Q: What is the target, and where does the binder sit?

A: The target is VapC, a bacterial ribonuclease. The binder, a 94-residue minibinder, lays its strands across a mostly helical patch with a hydrophobic middle and charged edges. All structures and binding effects here are computed estimates that experiments would have to confirm.

Q: The target sequence is: MILETSALVAVLTGEPERTELLNRMQEAASLRMSTGSYLECAIVVDGRRDPVLSRQLDTLLDVLGVELVPVDARQAHIARRAYADFGRGSGHAARLNFGDCFGYALASVTGEPLLFKGSGFARTDVRRAGLPPSEDIDADGSDGGGG

The starting binder is: DLEERKKKMKEILEKYREKIVKAAKEDFPDEAERIVNEAIEKVAKKVEESDDEVVILKIRVFDKNGRPVEFGFFLDKNVLAVRKIVDGKAIAVK

This is the structural model for those sequences.
């Protein structure tokens, strides 16, 4: 299972989806994260200016043994295509940002599902690690109209 | 509400006891129940001592050859995520 920024932020900050995301993580055989996604997640978390939360990011990855996978050239080529196809400015409704492309790329090379929150990745061809559809109300924080 | 949260966290921890014992038997065939009882007591103690909504900690145990086996816990009132870590590799506890 590939972890990306939106999932980890939700877990760390106690968003409503935390319990479901943790259940998915517990059920997974392995937990992996792109080093690009890690940096993006760290920037988001550290930007809250909460030193306890910042320490909890690294503690979470440590206690659950999340493997940080380096970005290689193959992943960079896939990330480039993902941004061209689904990125901001592509005309596609997914509107992935720069950081989203690392999670996309790692999921693609490994064939593993991606654990995410929100609607952007859901509009791509990435395989989702599976939030139940009955929990999907207008409380999704993504602005699908922005794309 | 704090005392109810702590109670729920301890109940979830107990729910996973048998799964953790099964995982521990792979590395500690004769001692798994004792080791897991001690680990669960440490996590439960952290739950009692902390007012936080989550308890996050890793417990290290050494086998007869001095090799570390670790159990990582991420616990809230609704769910436990737990891993066994051997040689830097995390193994799901199912």
């Amino acid at each position: 299972m590939i972890l990306e920024t939106s999932a980890l932020v939700a877990v760390l900050t106690g968003e409503p989806e935390r319990t479901e995301l943790l259940n998915r993580m517990q059920e997974a055989a392995s937990l992996r994260m792109s080093t690009g996604s890690y940096l993006e997640c760290a920037i988001v978390v550290d930007g809250r200016r909460d030193p306890v939360l910042s320490r909890q990011l690294d503690t979470l990855l440590d206690v659950l043994g999340v493997e940080l996978v380096p970005v290689d050239a193959r992943q960079a080529h896939i990330a480039r295509r993902a941004y061209a196809d689904f990125g901001r400015g592509s005309g596609h409704a997914a509107r992935l940002n720069f950081g989203d492309c690392f999670g996309y790329a790692l999921a693609s090379v490994t064939g593993e599902p991606l654990l995410f929150k929100g609607s952007g990745f859901a509009r791509t061809d990435v395989r989702r690690a599976g939030l139940p559809p009955s929990e999907d109300i207008d409380a999704d924080g993504s602005d699908g109209g922005g794309g | 509400d704090l005392e109810e949260r702590k109670k729920k966290m301890k109940e979830i921890l107990e729910k996973y006891r048998e799964k953790i014992v099964k995982a521990a038997k792979e590395d500690f065939p004769d001692e798994a129940e004792r080791i897991v009882n001690e680990a669960i007591e440490k996590v439960a103690k952290k739950v009692e001592e902390s007012d936080d909504e989550v308890v996050i900690l890793k417990i290290r145990v050494f086998d007869k050859n001095g090799r570390p086996v670790e159990f990582g816990f991420f616990l809230d009132k609704n769910v436990l995520a737990v891993r066994k870590i051997v040689d830097g590799k995390a193994i799901a506890v199912k």

What holds them together in the model?

A: The binder's Ile56, Phe74, Val79 and Ala81 cover hydrophobic target residues, including Leu22, Val63 and Leu64. Its Glu53, Lys58 and Asp76 form salt bridges, and its Arg83 hydrogen-bonds to the target's backbone.

Q: What does the first round's mutation, N78D, do?

A: It scores below the start. Like the asparagine, Asp78 rests against the target's Thr19, but the hydrogen bond between them disappears, perhaps because aspartate lacks the amide's donor group.

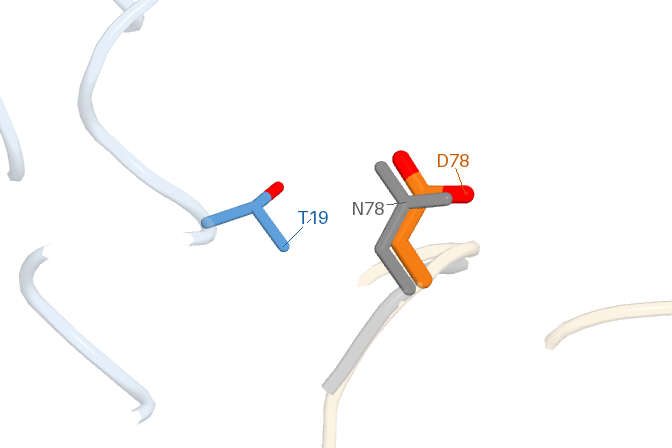
N78D beside the target's Thr19, with the old side chain gray, the new one orange and the target's residue blue. Dashes in these pictures mark polar contacts in a single prediction; some don't hold up in repeat predictions, and the text doesn't count them.

Q: And V54F?

A: This comes out behind in the prediction. Phenylalanine reaches from a binder loop to the target's Arg18 and Gln56, which valine only grazes. Elsewhere some contacts form, but the binder's Val79 and Ala81 lose packing, which may outweigh the gains.

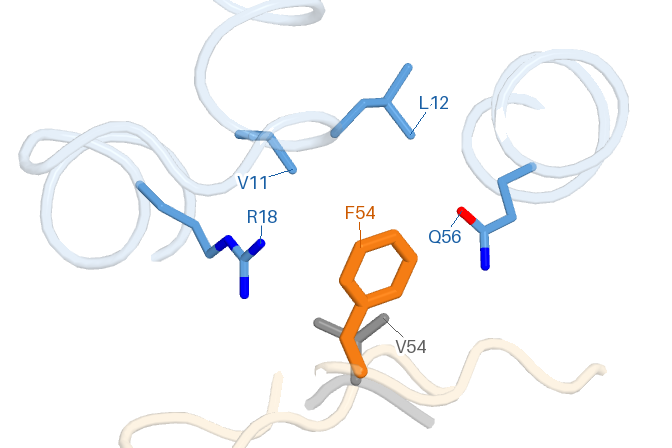
V54F with the target's Val11, Leu12, Arg18 and Gln56.

Q: What about I56W with A81K?

A: The pair scores far below the start, and no reliable pose emerges. Originally, Ile56 meets the target's Gln56, Thr59 and Val63, and Ala81 meets its Leu64. A bulky ring or a buried charge could each disturb that fit.

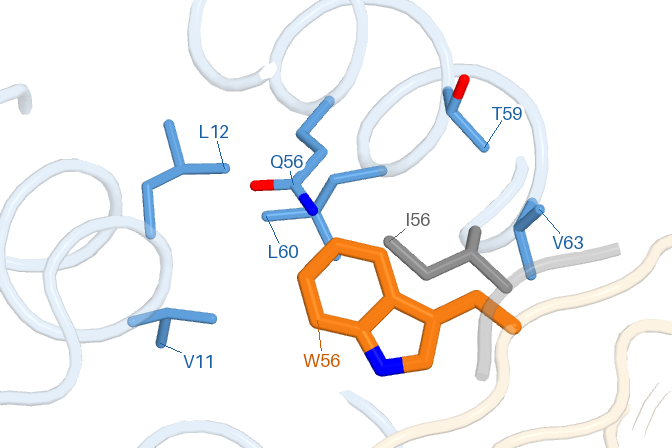
I56W with target residues including Gln56, Thr59 and Val63.

Q: How does V79P fare?

A: It comes out far behind in the prediction. Val79 lies against the target's Thr19, Leu22 and Asn23, whereas the variant cannot be placed with confidence. Proline lacks a backbone NH and probably distorts the binder's third strand.

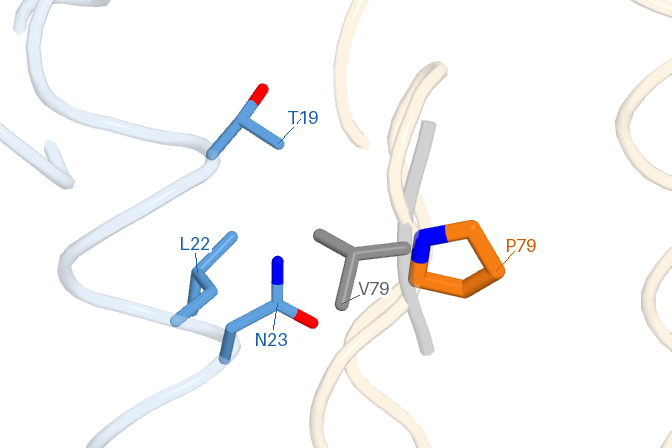
V79P laid onto the earlier design's pose, with the target's Thr19, Leu22 and Asn23.

Q: And A90I together with A92Q?

A: They score far below the start. Ala90 sits against the target's Gly65, and Ala92 skims its Ala28 and Ala29. Larger side chains may not fit beside these target loops, though the variant's placement is too uncertain to tell.

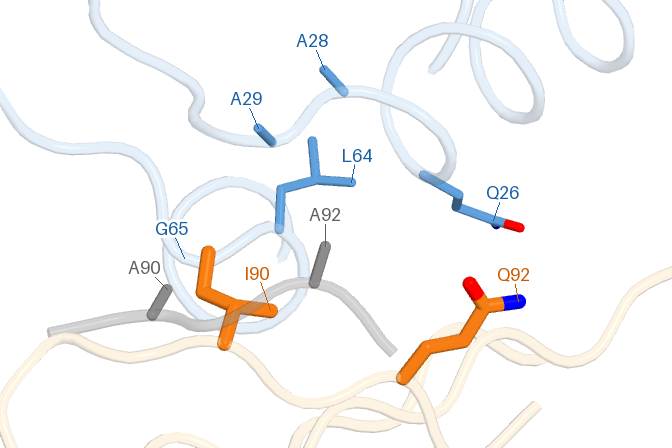
A90I and A92Q with the target's Gln26, Ala28, Ala29, Leu64 and Gly65.

Q: What happens with D76T?

A: It scores above the start and becomes the running best. Asp76, on the binder's second strand, forms a salt bridge with the target's Arg18, while threonine only brushes that arginine and Leu22. The contacts do not explain the gain, though threonine's preference for strands might.

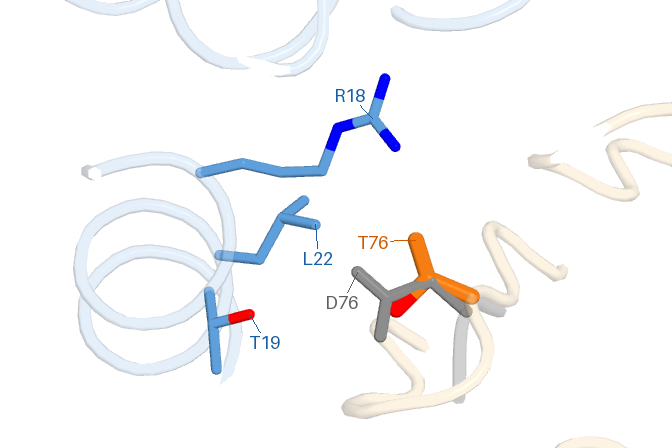
D76T with the target's Arg18, Thr19 and Leu22.

Q: With Thr76 carried forward, what do V54N and R83L do?

A: They come out far behind in the prediction, with no dependable pose. The binder's Arg83 hydrogen-bonds to the backbone of the target's Met25 and Ala28 and lies along its Leu31 and Leu64. Leucine's side chain cannot make those bonds, a likely cost, although the loop mutation may contribute.

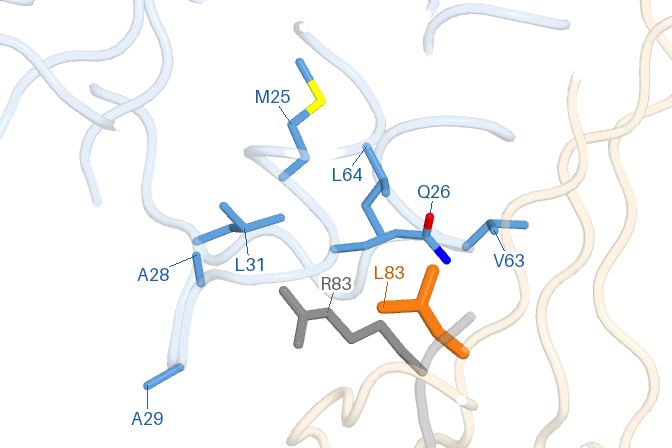
R83L with target residues including Met25, Ala28, Leu31 and Leu64.

Q: What about G72V?

A: It scores far below the running best. Gly72, on the binder's second strand, lies just within reach of the target's Val63. With valine the binding arrangement becomes uncertain, suggesting little room for a branched side chain.

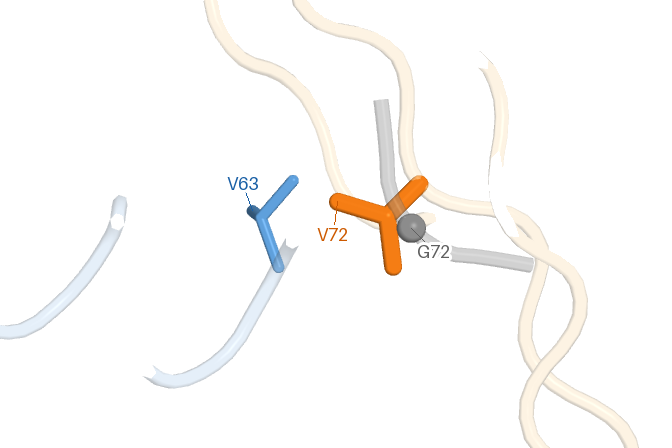
G72V beside the target's Val63.

Q: And R83Y with V93H?

A: In the prediction, this pair comes out far behind. Tyr83 contacts the target's Gln26 and Leu64 without arginine's hydrogen bonds. Val93's backbone bond to that glutamine also goes, and His93 finds no stable partner. The binder shifts, gaining some contacts but losing its Glu53 salt bridge and its packing against the target's Thr19. Either mutation could be responsible.

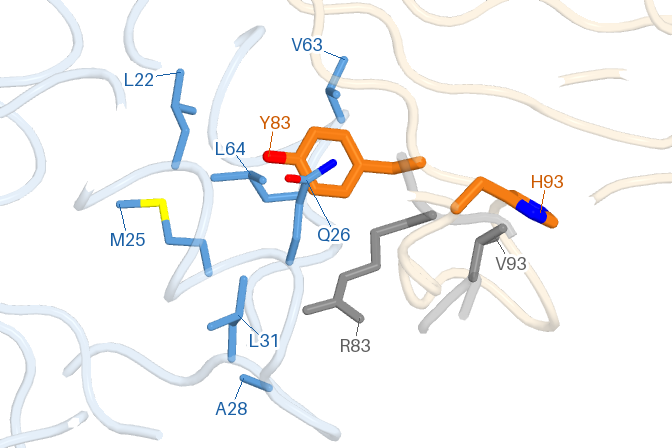
R83Y and V93H with target residues including Met25, Gln26, Ala28 and Leu64.

Q: How does G72I do?

A: It scores far below the running best. As with valine, glycine's light contact with the target's Val63 gives way to an unresolved pose, which strengthens the inference that this spot is cramped.

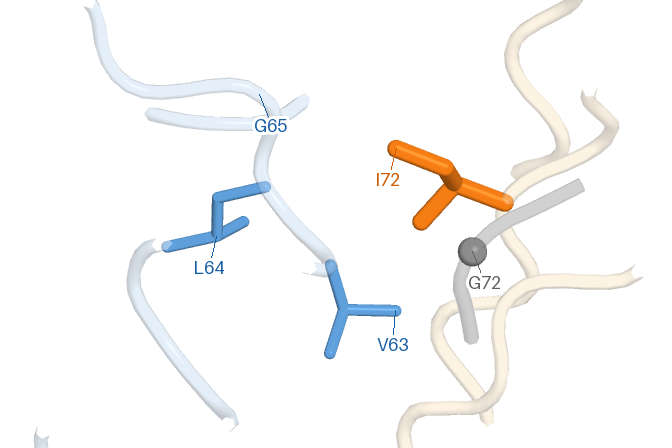
G72I with the target's Val63, Leu64 and Gly65.

Q: What does A81H do?

A: The variant comes out far behind in the prediction. Where alanine meets the target's Leu64, histidine contacts its Leu22 and Gln26 and hydrogen-bonds to both. However, the binder's Glu53 loses its salt bridge to the target's Arg18, and its Asn78 and Val79 leave the target's Thr19. The larger side chain seems to gain local bonds at the expense of nearby ones.

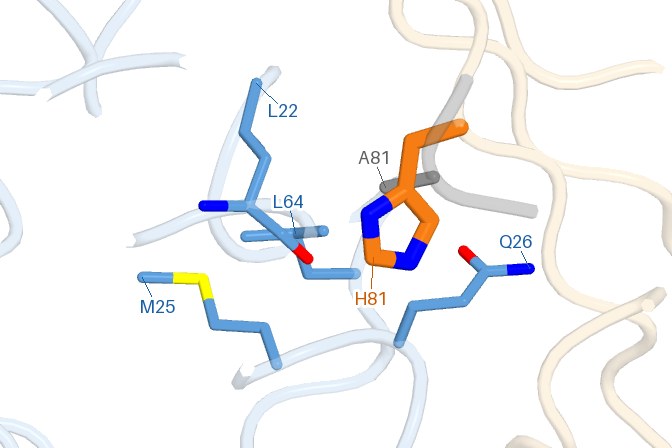
A81H with the target's Leu22, Met25, Gln26 and Leu64.

Q: And the round pairing I56E with A90S?

A: It comes out ahead in the prediction, so both mutations join the running best. On the first strand, Glu56 keeps isoleucine's contact with the target's Thr59 but not Val63. On the fourth, Ser90 stays against the target's Gly65 and adds a hydrogen bond to the Leu64 backbone. The binder's Ile85 also reaches that glycine, while its Ala81 leaves the leucine. A small hydroxyl plausibly suits exposed backbone, but neither mutation is tested alone.

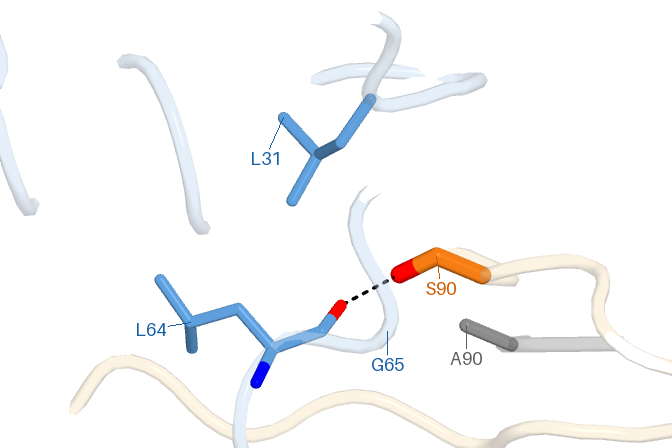
A90S with the target's Leu31, Leu64 and Gly65.

Q: What about V54I plus L80S?

A: Together they score far below the running best. Ile54 makes fuller contact with the target's Arg18 than valine does, and binder position 80 hardly reaches the target's Gln26 either way. These contacts leave the drop unexplained; losing leucine might weaken the binder's own fold.

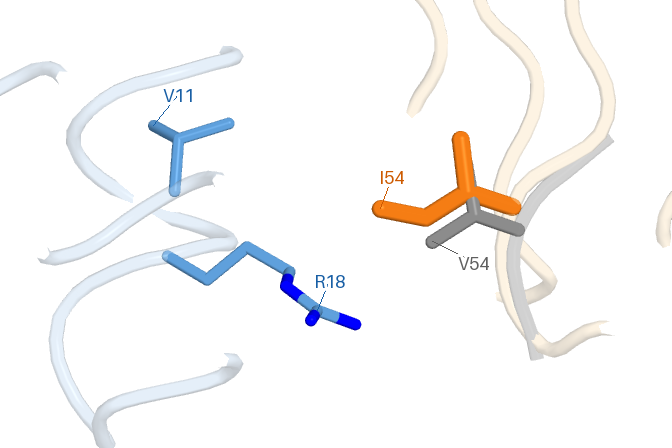
V54I with the target's Val11 and Arg18.

Q: How do Y16F and F74I fare?

A: They score above the running best, and both are kept. Position 16, in the binder's first helix, leans on the target's Gln26 with either ring. On the second strand, Ile74 retains the target's Leu22 and trades its Val11 and Leu60 for Val63 and Leu64. The binder's Ala81 also gains contact with the target's Gln26. Isoleucine may fit this hydrophobic patch better, though the credit cannot be divided.

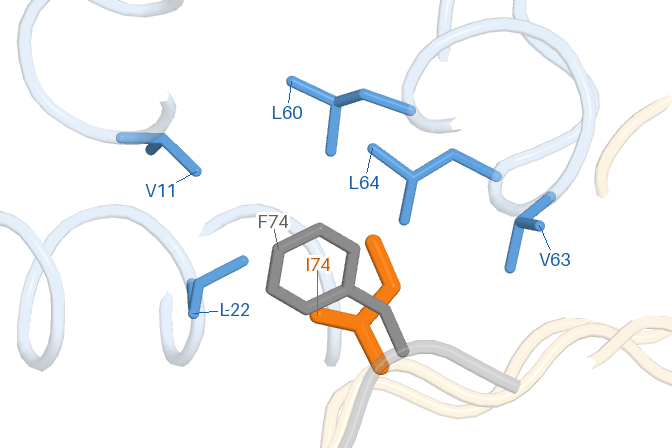
F74I with the target's Val11, Leu22, Leu60, Val63 and Leu64.

Q: And F16Q with F73N?

A: That design comes out far behind in the prediction and has no trustworthy pose. Phe16 contacts the target's Gln26, while Phe73 only grazes its Val63. Replacing two aromatic rings with polar amides may undermine the binder's core.

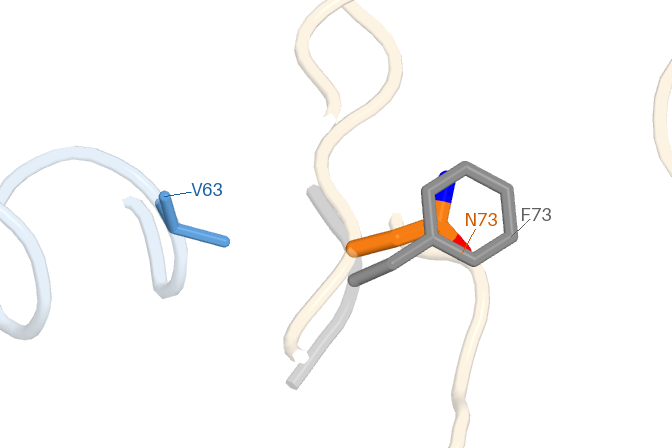
F73N beside the target's Val63.

Q: What happens with I74E and R83W?

A: They score far below the running best, leaving the binder's placement unclear. Glutamate would bring charge to the target's Leu22, Val63 and Leu64. Tryptophan could hardly reproduce arginine's bonds to the target's backbone at Met25, Gln26 and Ala28. Both are plausible costs.

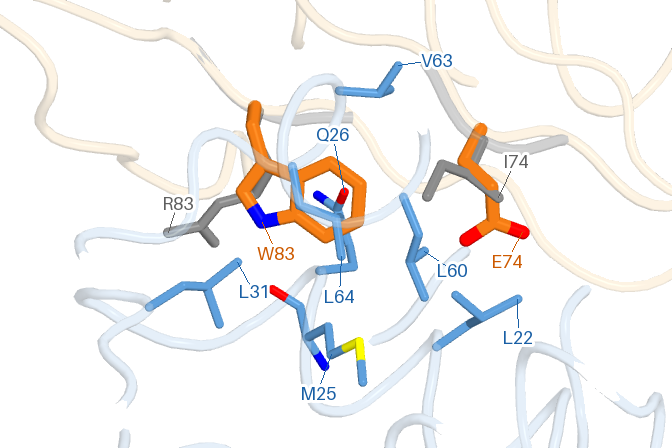
R83W and I74E laid onto the earlier design's pose, with target residues including Leu22, Met25, Val63 and Leu64.

Q: What about F16Y with A92T?

A: This pair comes out far behind in the prediction, without a convincing pose. Phe16 rests on the target's Gln26, and Ala92 skims the target from Gln26 to Ala29. Earlier designs accommodate Tyr16, so suspicion leans toward threonine, but nothing isolates it.

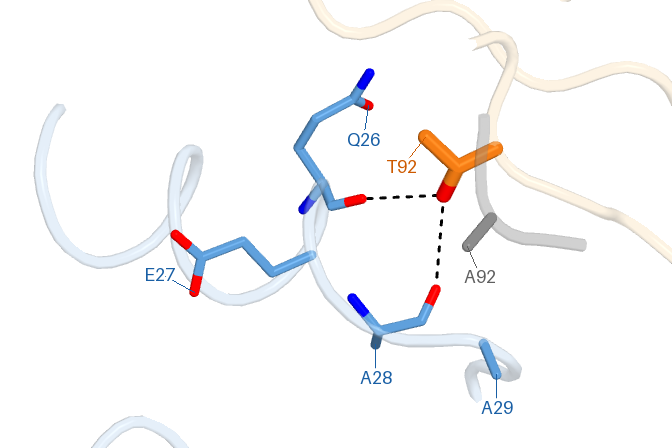
A92T with the target's Gln26, Glu27, Ala28 and Ala29.

Q: Which design is best overall?

A: The one carrying Y16F, I56E, F74I, D76T and A90S. It scores far above the start, and its interface is predicted with confidence.

Its sequence is: DLEERKKKMKEILEKFREKIVKAAKEDFPDEAERIVNEAIEKVAKKVEESDDEVVELKIRVFDKNGRPVEFGFILTKNVLAVRKIVDGKSIAVK

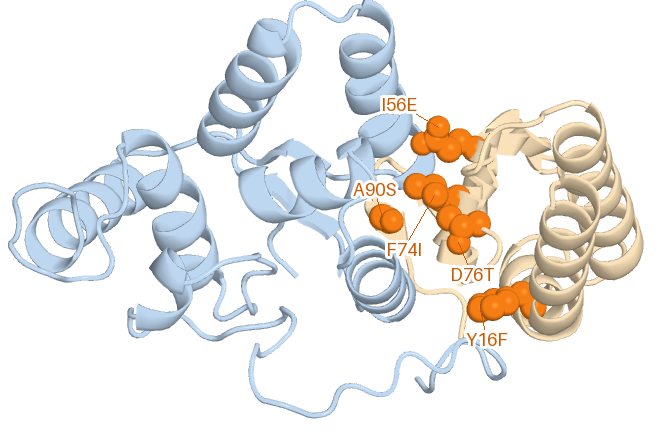
The whole final complex, with the target pale blue, the binder pale orange and side chains that differ from the start as orange spheres.

Q: What does this target want from a binder?

A: The predictions favor compact hydrophobic side chains in the middle: Ile74 against the target's Leu22, Val63 and Leu64, and Val79 against its Thr19, Leu22 and Asn23. Beside these, they favor hydrogen-bond donors for the target's backbone, supplied by Arg83 and Ser90. The target's Gln26 is held by packing from the binder's Phe16 and Ala81 and by backbone bonds from its Val82 and Val93. At the edges, the binder's Glu53 and Lys58 pair with the target's Arg18 and Asp62, while threonine at binder position 76 and asparagine at 78 are each preferred to aspartate.

The predictions disfavor branched side chains at binder position 72, proline at 79, and bulky rings at 54 or 81, even when those rings add contacts. Replacing Arg83, enlarging Ala92 or making Phe16, Phe73, Ile74 or Leu80 polar also looks unfavorable, though that evidence comes only from paired mutations.